# Reading a Binding Site One Substitution at a Time: a Minibinder for a DUF4926 Domain

The most distinctive residue of this site is a tryptophan on a helix, a broad aromatic surface in a patch otherwise built mostly from strands and loops. Around it lie greasy strand residues, a few acidic side chains, and a loop rich in polar residues whose backbone is open to hydrogen bonds. The target is a DUF4926 domain-containing protein from Cyanobacteriota, and the binder is a 68-residue minibinder. All structures and binding outcomes given here are computed predictions; none has been measured.

Target sequence: MTQVSLFQWVELKHDVPNTPVKAGYQGVVLDYLNPTKTQKEPGYILEVFQDGETLDVVSVPISWVKPLSQIWGSTESASKQTA

Starting design: MSELEMKESIVAALERLLRDNFGVNADNVTKEPEFPPFDGDPIGNPEFEMQKMLRIVARLRREIAALQ

Modelled complex:
Amino acid sequence: MTQVSLFQWVELKHDVPNTPVKAGYQGVVLDYLNPTKTQKEPGYILEVFQDGETLDVVSVPISWVKPLSQIWGSTESASKQTA
Amino acid sequence: MSELEMKESIVAALERLLRDNFGVNADNVTKEPEFPPFDGDPIGNPEFEMQKMLRIVARLRREIAALQ
């Protein structure tokens, strides 16, 4: 089981409505969201990137992301993983 | 990238998005703002995104100051 950490990379499974973020885009987790009265699924706040630049910051349920193994700031691990 | 460099990069991105998307100047935000509990659906909700960005900026600036 891999638990998603703060600053861990994730990939979006769905387009995020009212934002430019699309399925397949990648981002990092900035915060956790607890369930509320109106949103029962816990969630993440993500900084999403496009072409190496920050595209948007979005809130999504945890089921909308696929965890990646890299932590932002650990570029050496990410490079070796893509080889 | 160091923890300091990572957090500074995140703050810079949040400041840009707050300015560009909401017209909000967050240049000196260091205390988390108090907002009423959010009642709506947070997914793709600009007011919720703005509120959370301000909270994260305040938190990260405090963490950056502690590293220096």

The starting design meets the target with two helices and the loop between them. On helix 1, M6, I10, A13, L14 and L17 supply mostly greasy contacts. In the loop, I43 sits against the target's P17, P61 and W64, the tryptophan of the opening, while the backbones of D39, G40 and G44 hydrogen-bond to target loops. On helix 2, F48, K52, M53 and I56 cover strand residues, and R55 and R59 form salt bridges with the target's D31. This design is the first baseline, and each variant is compared with the best design so far.

## 1. L17E

L17, on helix 1, rests against the target's D56 and V57. The substitution replaces a greasy side chain with an acidic one.

Predicted affinity falls, and the starting design remains the baseline. In the model, E17 leaves D56 and V57 and lies against T54 instead, while the neighbouring A13 loses its own contact with T54. A likely reason is charge: glutamate would be repelled by D56 and has little to offer a valine.

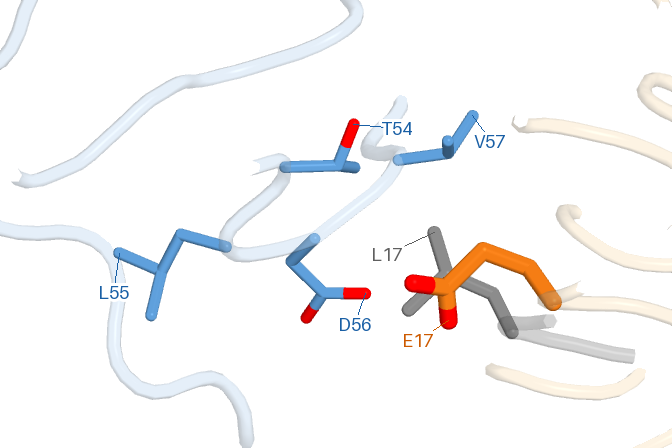
Close-up of L17E, with the old side chain in gray, the new one in orange and the target's T54, L55, D56 and V57 in blue. Dashes in these pictures mark polar contacts in a single prediction; the text goes by what most predictions agree on, which may be fewer bonds.

## 2. I10A

I10, one helical turn and more before L14, fills space against the target's F7 and L30. Alanine keeps the greasy character but gives up most of the bulk.

The variant ranks worse in the predictions, and the baseline stands. The model no longer settles on a reliable binding pose, so no new contacts can be described. The loss probably reflects size, since alanine is too short to cover a phenylalanine and a leucine as isoleucine does.

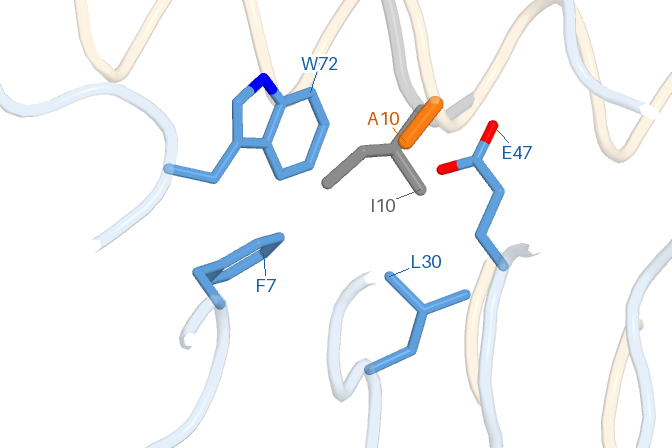
Close-up of I10A with the target's F7, L30, E47 and W72.

## 3. F48H and R59N

Both substitutions fall on helix 2. F48 packs against the target's L33 and S59. R59 pairs with D31 through a salt bridge, and its side chain also hydrogen-bonds to the backbone of L30.

Together they are predicted to diminish binding greatly, and the baseline is unchanged. No dependable pose emerges. The pair removes a large greasy ring and a positive charge at once, and either loss could plausibly hurt; the variant cannot say which matters more.

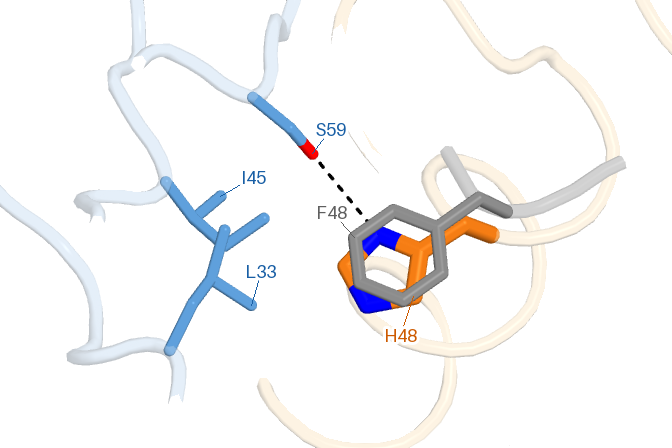
Close-up of F48H with the target's L33, I45 and S59.

## 4. R16M and F48Y

R16, on helix 1, uses its side chain to hydrogen-bond to the backbone of the target's T54. F48 is again the helix 2 phenylalanine against L33 and S59; tyrosine keeps its ring and adds a hydroxyl.

The modelled interaction gets weaker, and the baseline is kept. The predicted complex is too uncertain to read contacts from. Methionine cannot replace arginine's hydrogen bond, and a hydroxyl may sit poorly near L33, but the two effects remain entangled.

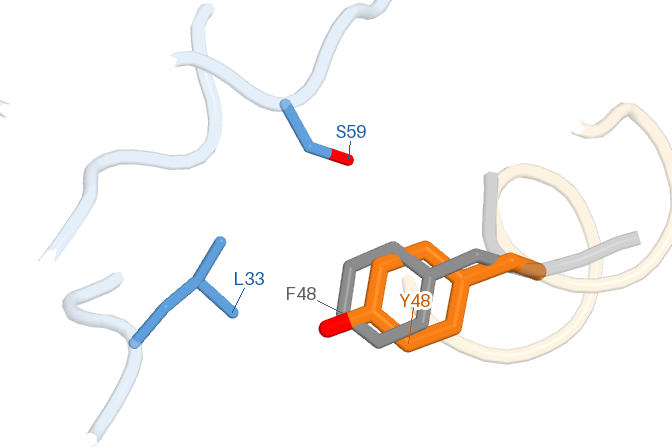
Close-up of F48Y with the target's L33 and S59.

## 5. M1P and M53L

M1, at the binder's flexible start, only grazes the target's G73. M53, on helix 2, packs against V57, and leucine is a similarly greasy replacement of different shape.

Predicted affinity falls sharply, so the baseline stays in place. The model offers no trustworthy pose. The contacts do not explain so large a drop: one residue hardly meets the target, and the other substitution is conservative. Neither can be singled out.

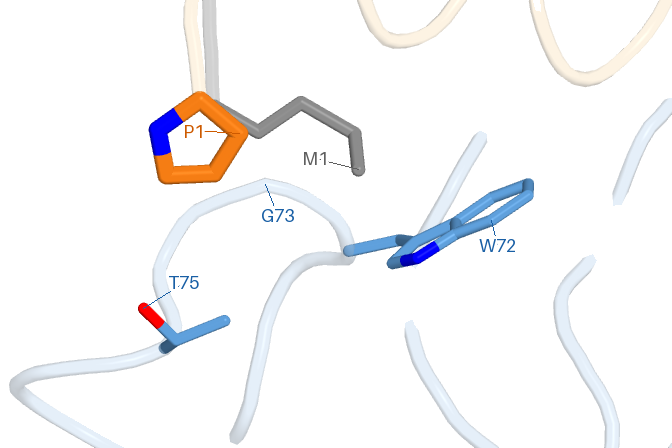
Close-up of M1P, laid onto the earlier design's pose, with the target's W72, G73 and T75.

## 6. L17Q and F38I

L17 returns, this time exchanged for a polar but uncharged side chain; in the baseline it covers D56 and V57. F38, in the binder's loop, makes only slight contact with the target's T38.

This variant ranks much worse by prediction, and the baseline does not move. Once more the binding mode is unresolved. Glutamine would be a poorer partner than leucine for V57, which agrees with the result for L17E, though F38I may contribute too.

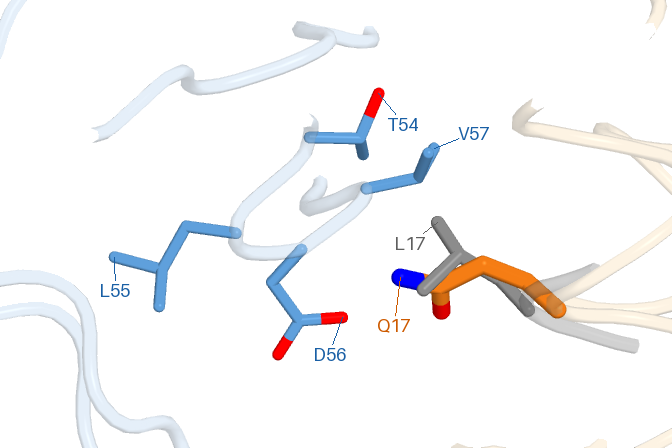
Close-up of L17Q with the target's T54, L55, D56 and V57.

## 7. D41K and F48N

D41, in the loop, has no steady contact with the target in the baseline. F48 does, against L33 and S59, and asparagine is both smaller and more polar.

The pair is predicted to weaken binding by a large margin; the baseline carries on. No pose is firm enough to interpret. Loss of the aromatic ring over L33 is a reasonable suspect, but the reversed charge at position 41 is not ruled out.

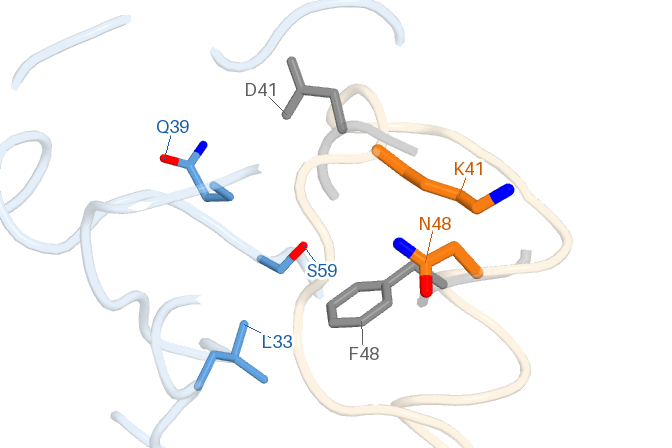
Close-up of F48N and D41K with the target's L33, Q39 and S59.

## 8. M6A and R16Q

M6, near the start of helix 1, lies against the target's F7 and W72. R16 reaches the backbone of T54 with a side-chain hydrogen bond.

Binding is predicted to suffer badly, and the baseline is retained. The model cannot place the complex with confidence. Alanine is much smaller than methionine and should cover the two aromatic residues less well, while glutamine is shorter than arginine; the shares of blame are unknown.

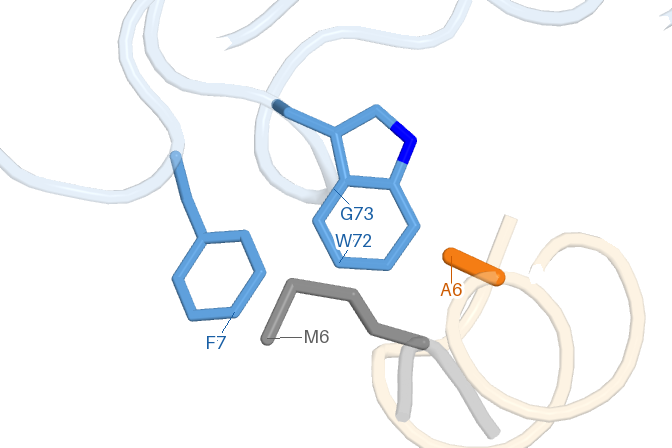
Close-up of M6A with the target's F7, W72 and G73.

## 9. D39L and E49R

The backbone of D39, in the loop, hydrogen-bonds to the target's T38. E49, on helix 2, packs against V58 but also sits close to D56, a residue of like charge.

Although arginine removes that clash of charges, the variant ranks far worse in the predictions, and the baseline holds. No confident arrangement is found. Opposite charge near D56 is evidently not enough to rescue this pair, but the contacts do not show which substitution does the damage.

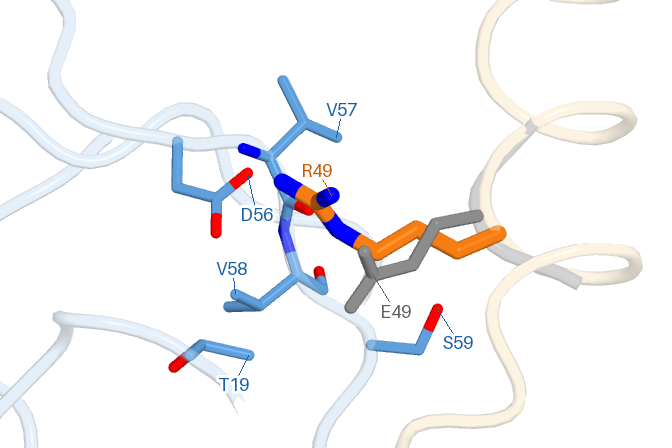
Close-up of E49R, laid onto the earlier design's pose, with the target's T19, D56, V57, V58 and S59.

## 10. M6W and K52F

M6 packs against F7 and W72, and K52, on helix 2, against L33 and I45. Both positions receive large aromatic side chains.

Predicted affinity is essentially unchanged, so the baseline is not replaced. W6 keeps the same two partners, and F52 adds S59 to its own. Elsewhere, L17 gives up V57 while E49 gains it. Added aromatic bulk seems to be tolerated here without paying off, perhaps because the gains and losses roughly cancel.

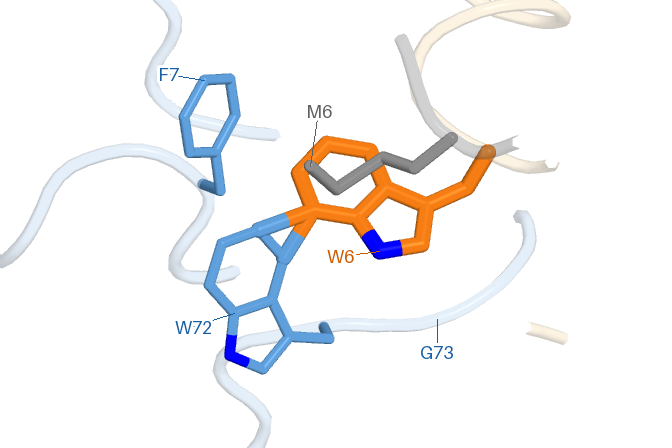
Close-up of M6W with the target's F7, W72 and G73.

## 11. P42Y

P42, in the binder's loop, touches only the target's Q39. Tyrosine brings an aromatic ring and a hydroxyl.

This substitution is predicted to boost binding, and the design carrying it becomes the new baseline. Y42 now packs against L33, Q39, G43, S59, V60 and P61, and its side chain hydrogen-bonds to the backbone of E41, P42 and G43. Nearby, D39 gains contact with K37, and the backbone of G40 hydrogen-bonds to T36. The likely advantage is a side chain large enough to cover the greasy surface and polar enough to bond with the exposed backbone.

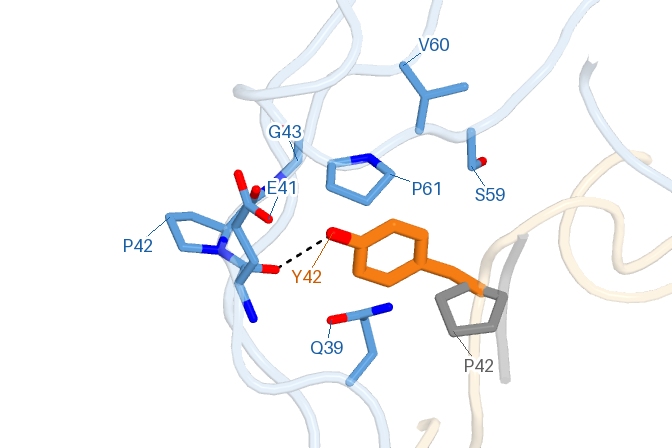
Close-up of P42Y with the target's Q39, E41, P42, G43, S59, V60 and P61.

## 12. N21K

N21, towards the end of helix 1, only brushes the target's D56. Lysine offers the opposite charge.

The prediction barely moves, and the P42Y design remains the baseline. K21 does form the expected salt bridge with D56. One plausible reading is that a charge pair reached by a long, flexible side chain returns little more than it costs.

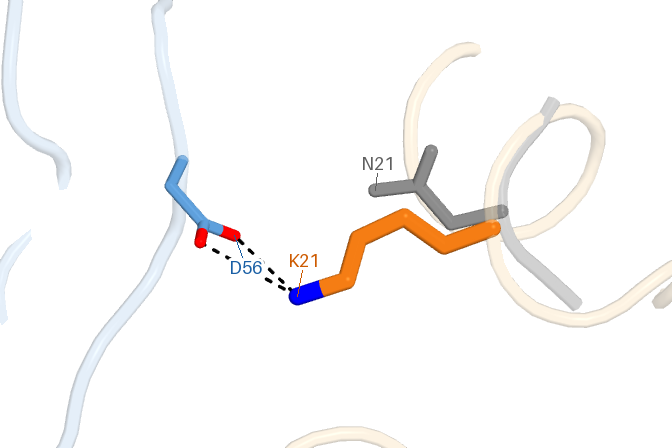
Close-up of N21K with the target's D56.

## 13. K52Q

In the current baseline, K52 packs against I45 alone. Glutamine is shorter and carries no charge.

The modelled interaction gets stronger, and K52Q joins P42Y in the baseline. Yet Q52 still packs against I45 and nothing more. The one listed gain is in the loop, where D41 hydrogen-bonds to Q39. Relief from holding a charge beside a greasy residue may help, but the contacts explain the improvement only in part.

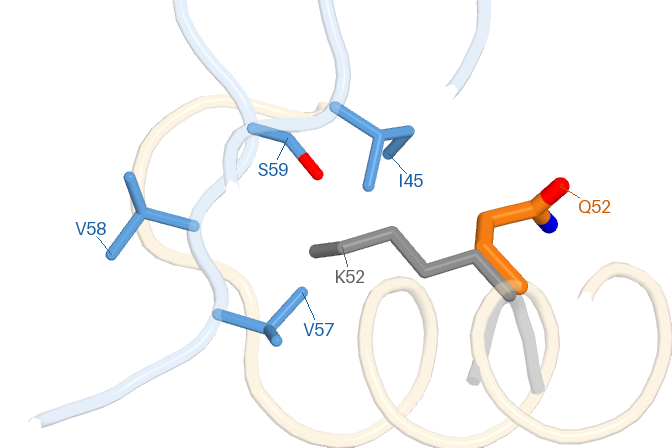
Close-up of K52Q with the target's I45, V57, V58 and S59.

## 14. N21K and E49Q

N21 still hardly meets D56. E49 packs against V58, and its side chain hydrogen-bonds to the backbone of S59. Here lysine is combined with a glutamine that removes the negative charge at position 49.

The variant ranks level with the baseline, which is kept. K21 again pairs with D56, while Q49 hydrogen-bonds to D56 and to the backbone of V57, and packs against V57. It loses E49's contacts with V58 and S59, so new polar bonds may merely replace old ones.

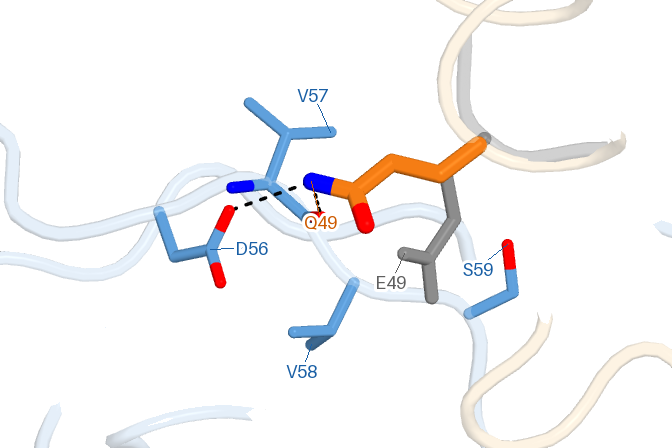
Close-up of E49Q with the target's D56, V57, V58 and S59.

## 15. L17I and E49Q

L17 covers D56 and V57, and isoleucine keeps it greasy with a different shape. E49 has the same contacts with V58 and S59 as before, and again becomes glutamine.

No clear change in predicted binding follows, and the baseline stays. I17 keeps D56 but loses V57. Q49 touches both V57 and V58 and hydrogen-bonds to S59 through its backbone and its side chain. A small loss on helix 1 may offset a small gain on helix 2.

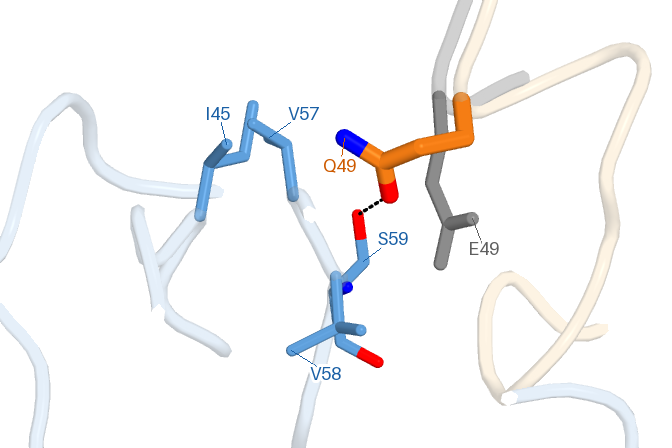
Close-up of E49Q, from the variant that also carries L17I, with the target's I45, V57, V58 and S59.

## 16. S9R and E49I

S9, on helix 1, has no steady partner on the target. E49 packs against V58 and bonds to the backbone of S59; isoleucine exchanges its charge for a greasy surface.

Predicted affinity rises, and both substitutions enter the baseline. R9 forms a salt bridge with the target's E47 and packs against F49, while I49 covers V57, V58 and S59. Opposite charge at one position and a better match to valines at the other are both sensible explanations, but their contributions are not separated.

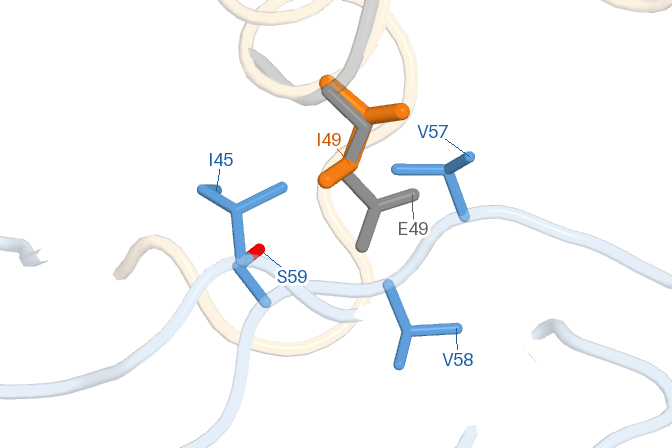
Close-up of E49I with the target's I45, V57, V58 and S59.

## 17. Y42M

Y42 holds the broad set of contacts it gained on replacing proline, and its backbone also hydrogen-bonds to S59. Methionine is flexible and greasy, with neither ring nor hydroxyl.

The variant is predicted to bind less well, so the baseline keeps its tyrosine. M42 retains Q39 and the backbone bond to S59 but loses the rest. D39 and G40 also lose their contacts with K37, T38 and T36. This fits the inference from P42Y that ring and hydroxyl are both useful here.

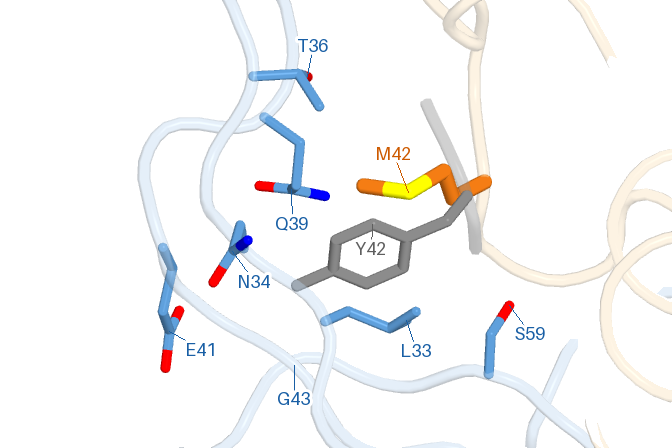
Close-up of Y42M with the target's L33, N34, T36, Q39, E41, G43 and S59.

## The final design

The best design overall carries S9R, P42Y, E49I and K52Q, and is predicted to bind far better than the starting design.

Final design: MSELEMKERIVAALERLLRDNFGVNADNVTKEPEFPPFDGDYIGNPEFIMQQMLRIVARLRREIAALQ

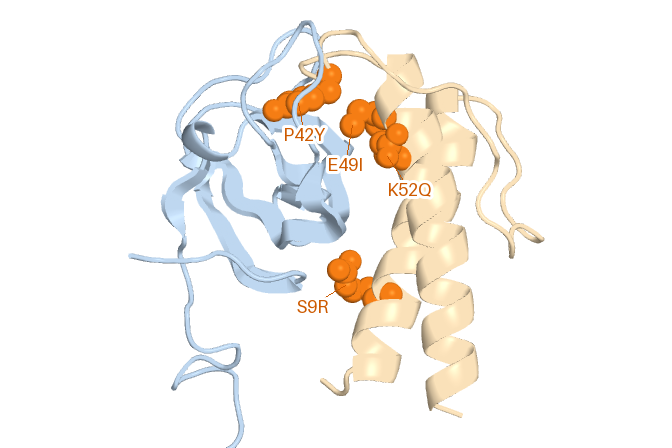
The whole final complex, with the target in pale blue, the binder in pale orange and the side chains that differ from the start as orange spheres.

## What this target wants from a binder

The predictions favor a loop that places tyrosine at position 42. This is the best-supported lesson, because proline and methionine both rank worse there in single-substitution comparisons. The tyrosine covers the target's L33, V60 and P61 and bonds to the backbone of E41, P42 and G43.

On helix 1, position 10 needs greasy bulk for F7 and L30, and alanine is too small. Position 17 favors a greasy side chain beside V57: glutamate ranks worse alone, glutamine does so in a pair, and isoleucine is tolerated in a pair. Position 6 appears to accept methionine or tryptophan against F7, while alanine is doubtful.

On helix 2, phenylalanine at position 48 is the safest choice over L33 and S59, since every variant that replaces it ranks worse, though always alongside a second substitution. Position 49 faces V57 and V58 and seems to suit isoleucine, with glutamine neutral and arginine suspect. At position 52, uncharged glutamine is favored over lysine.

Charge helps selectively. Arginine at position 9 can pair with E47, and arginine at position 59 with D31, but neither has been tested alone. Lysine at position 21 reaches D56 without any predicted benefit, a reminder that a new salt bridge does not guarantee tighter binding. What the predictions advise against is an acidic side chain at position 17, near D56, and the loss of greasy bulk where the helices cover the strands.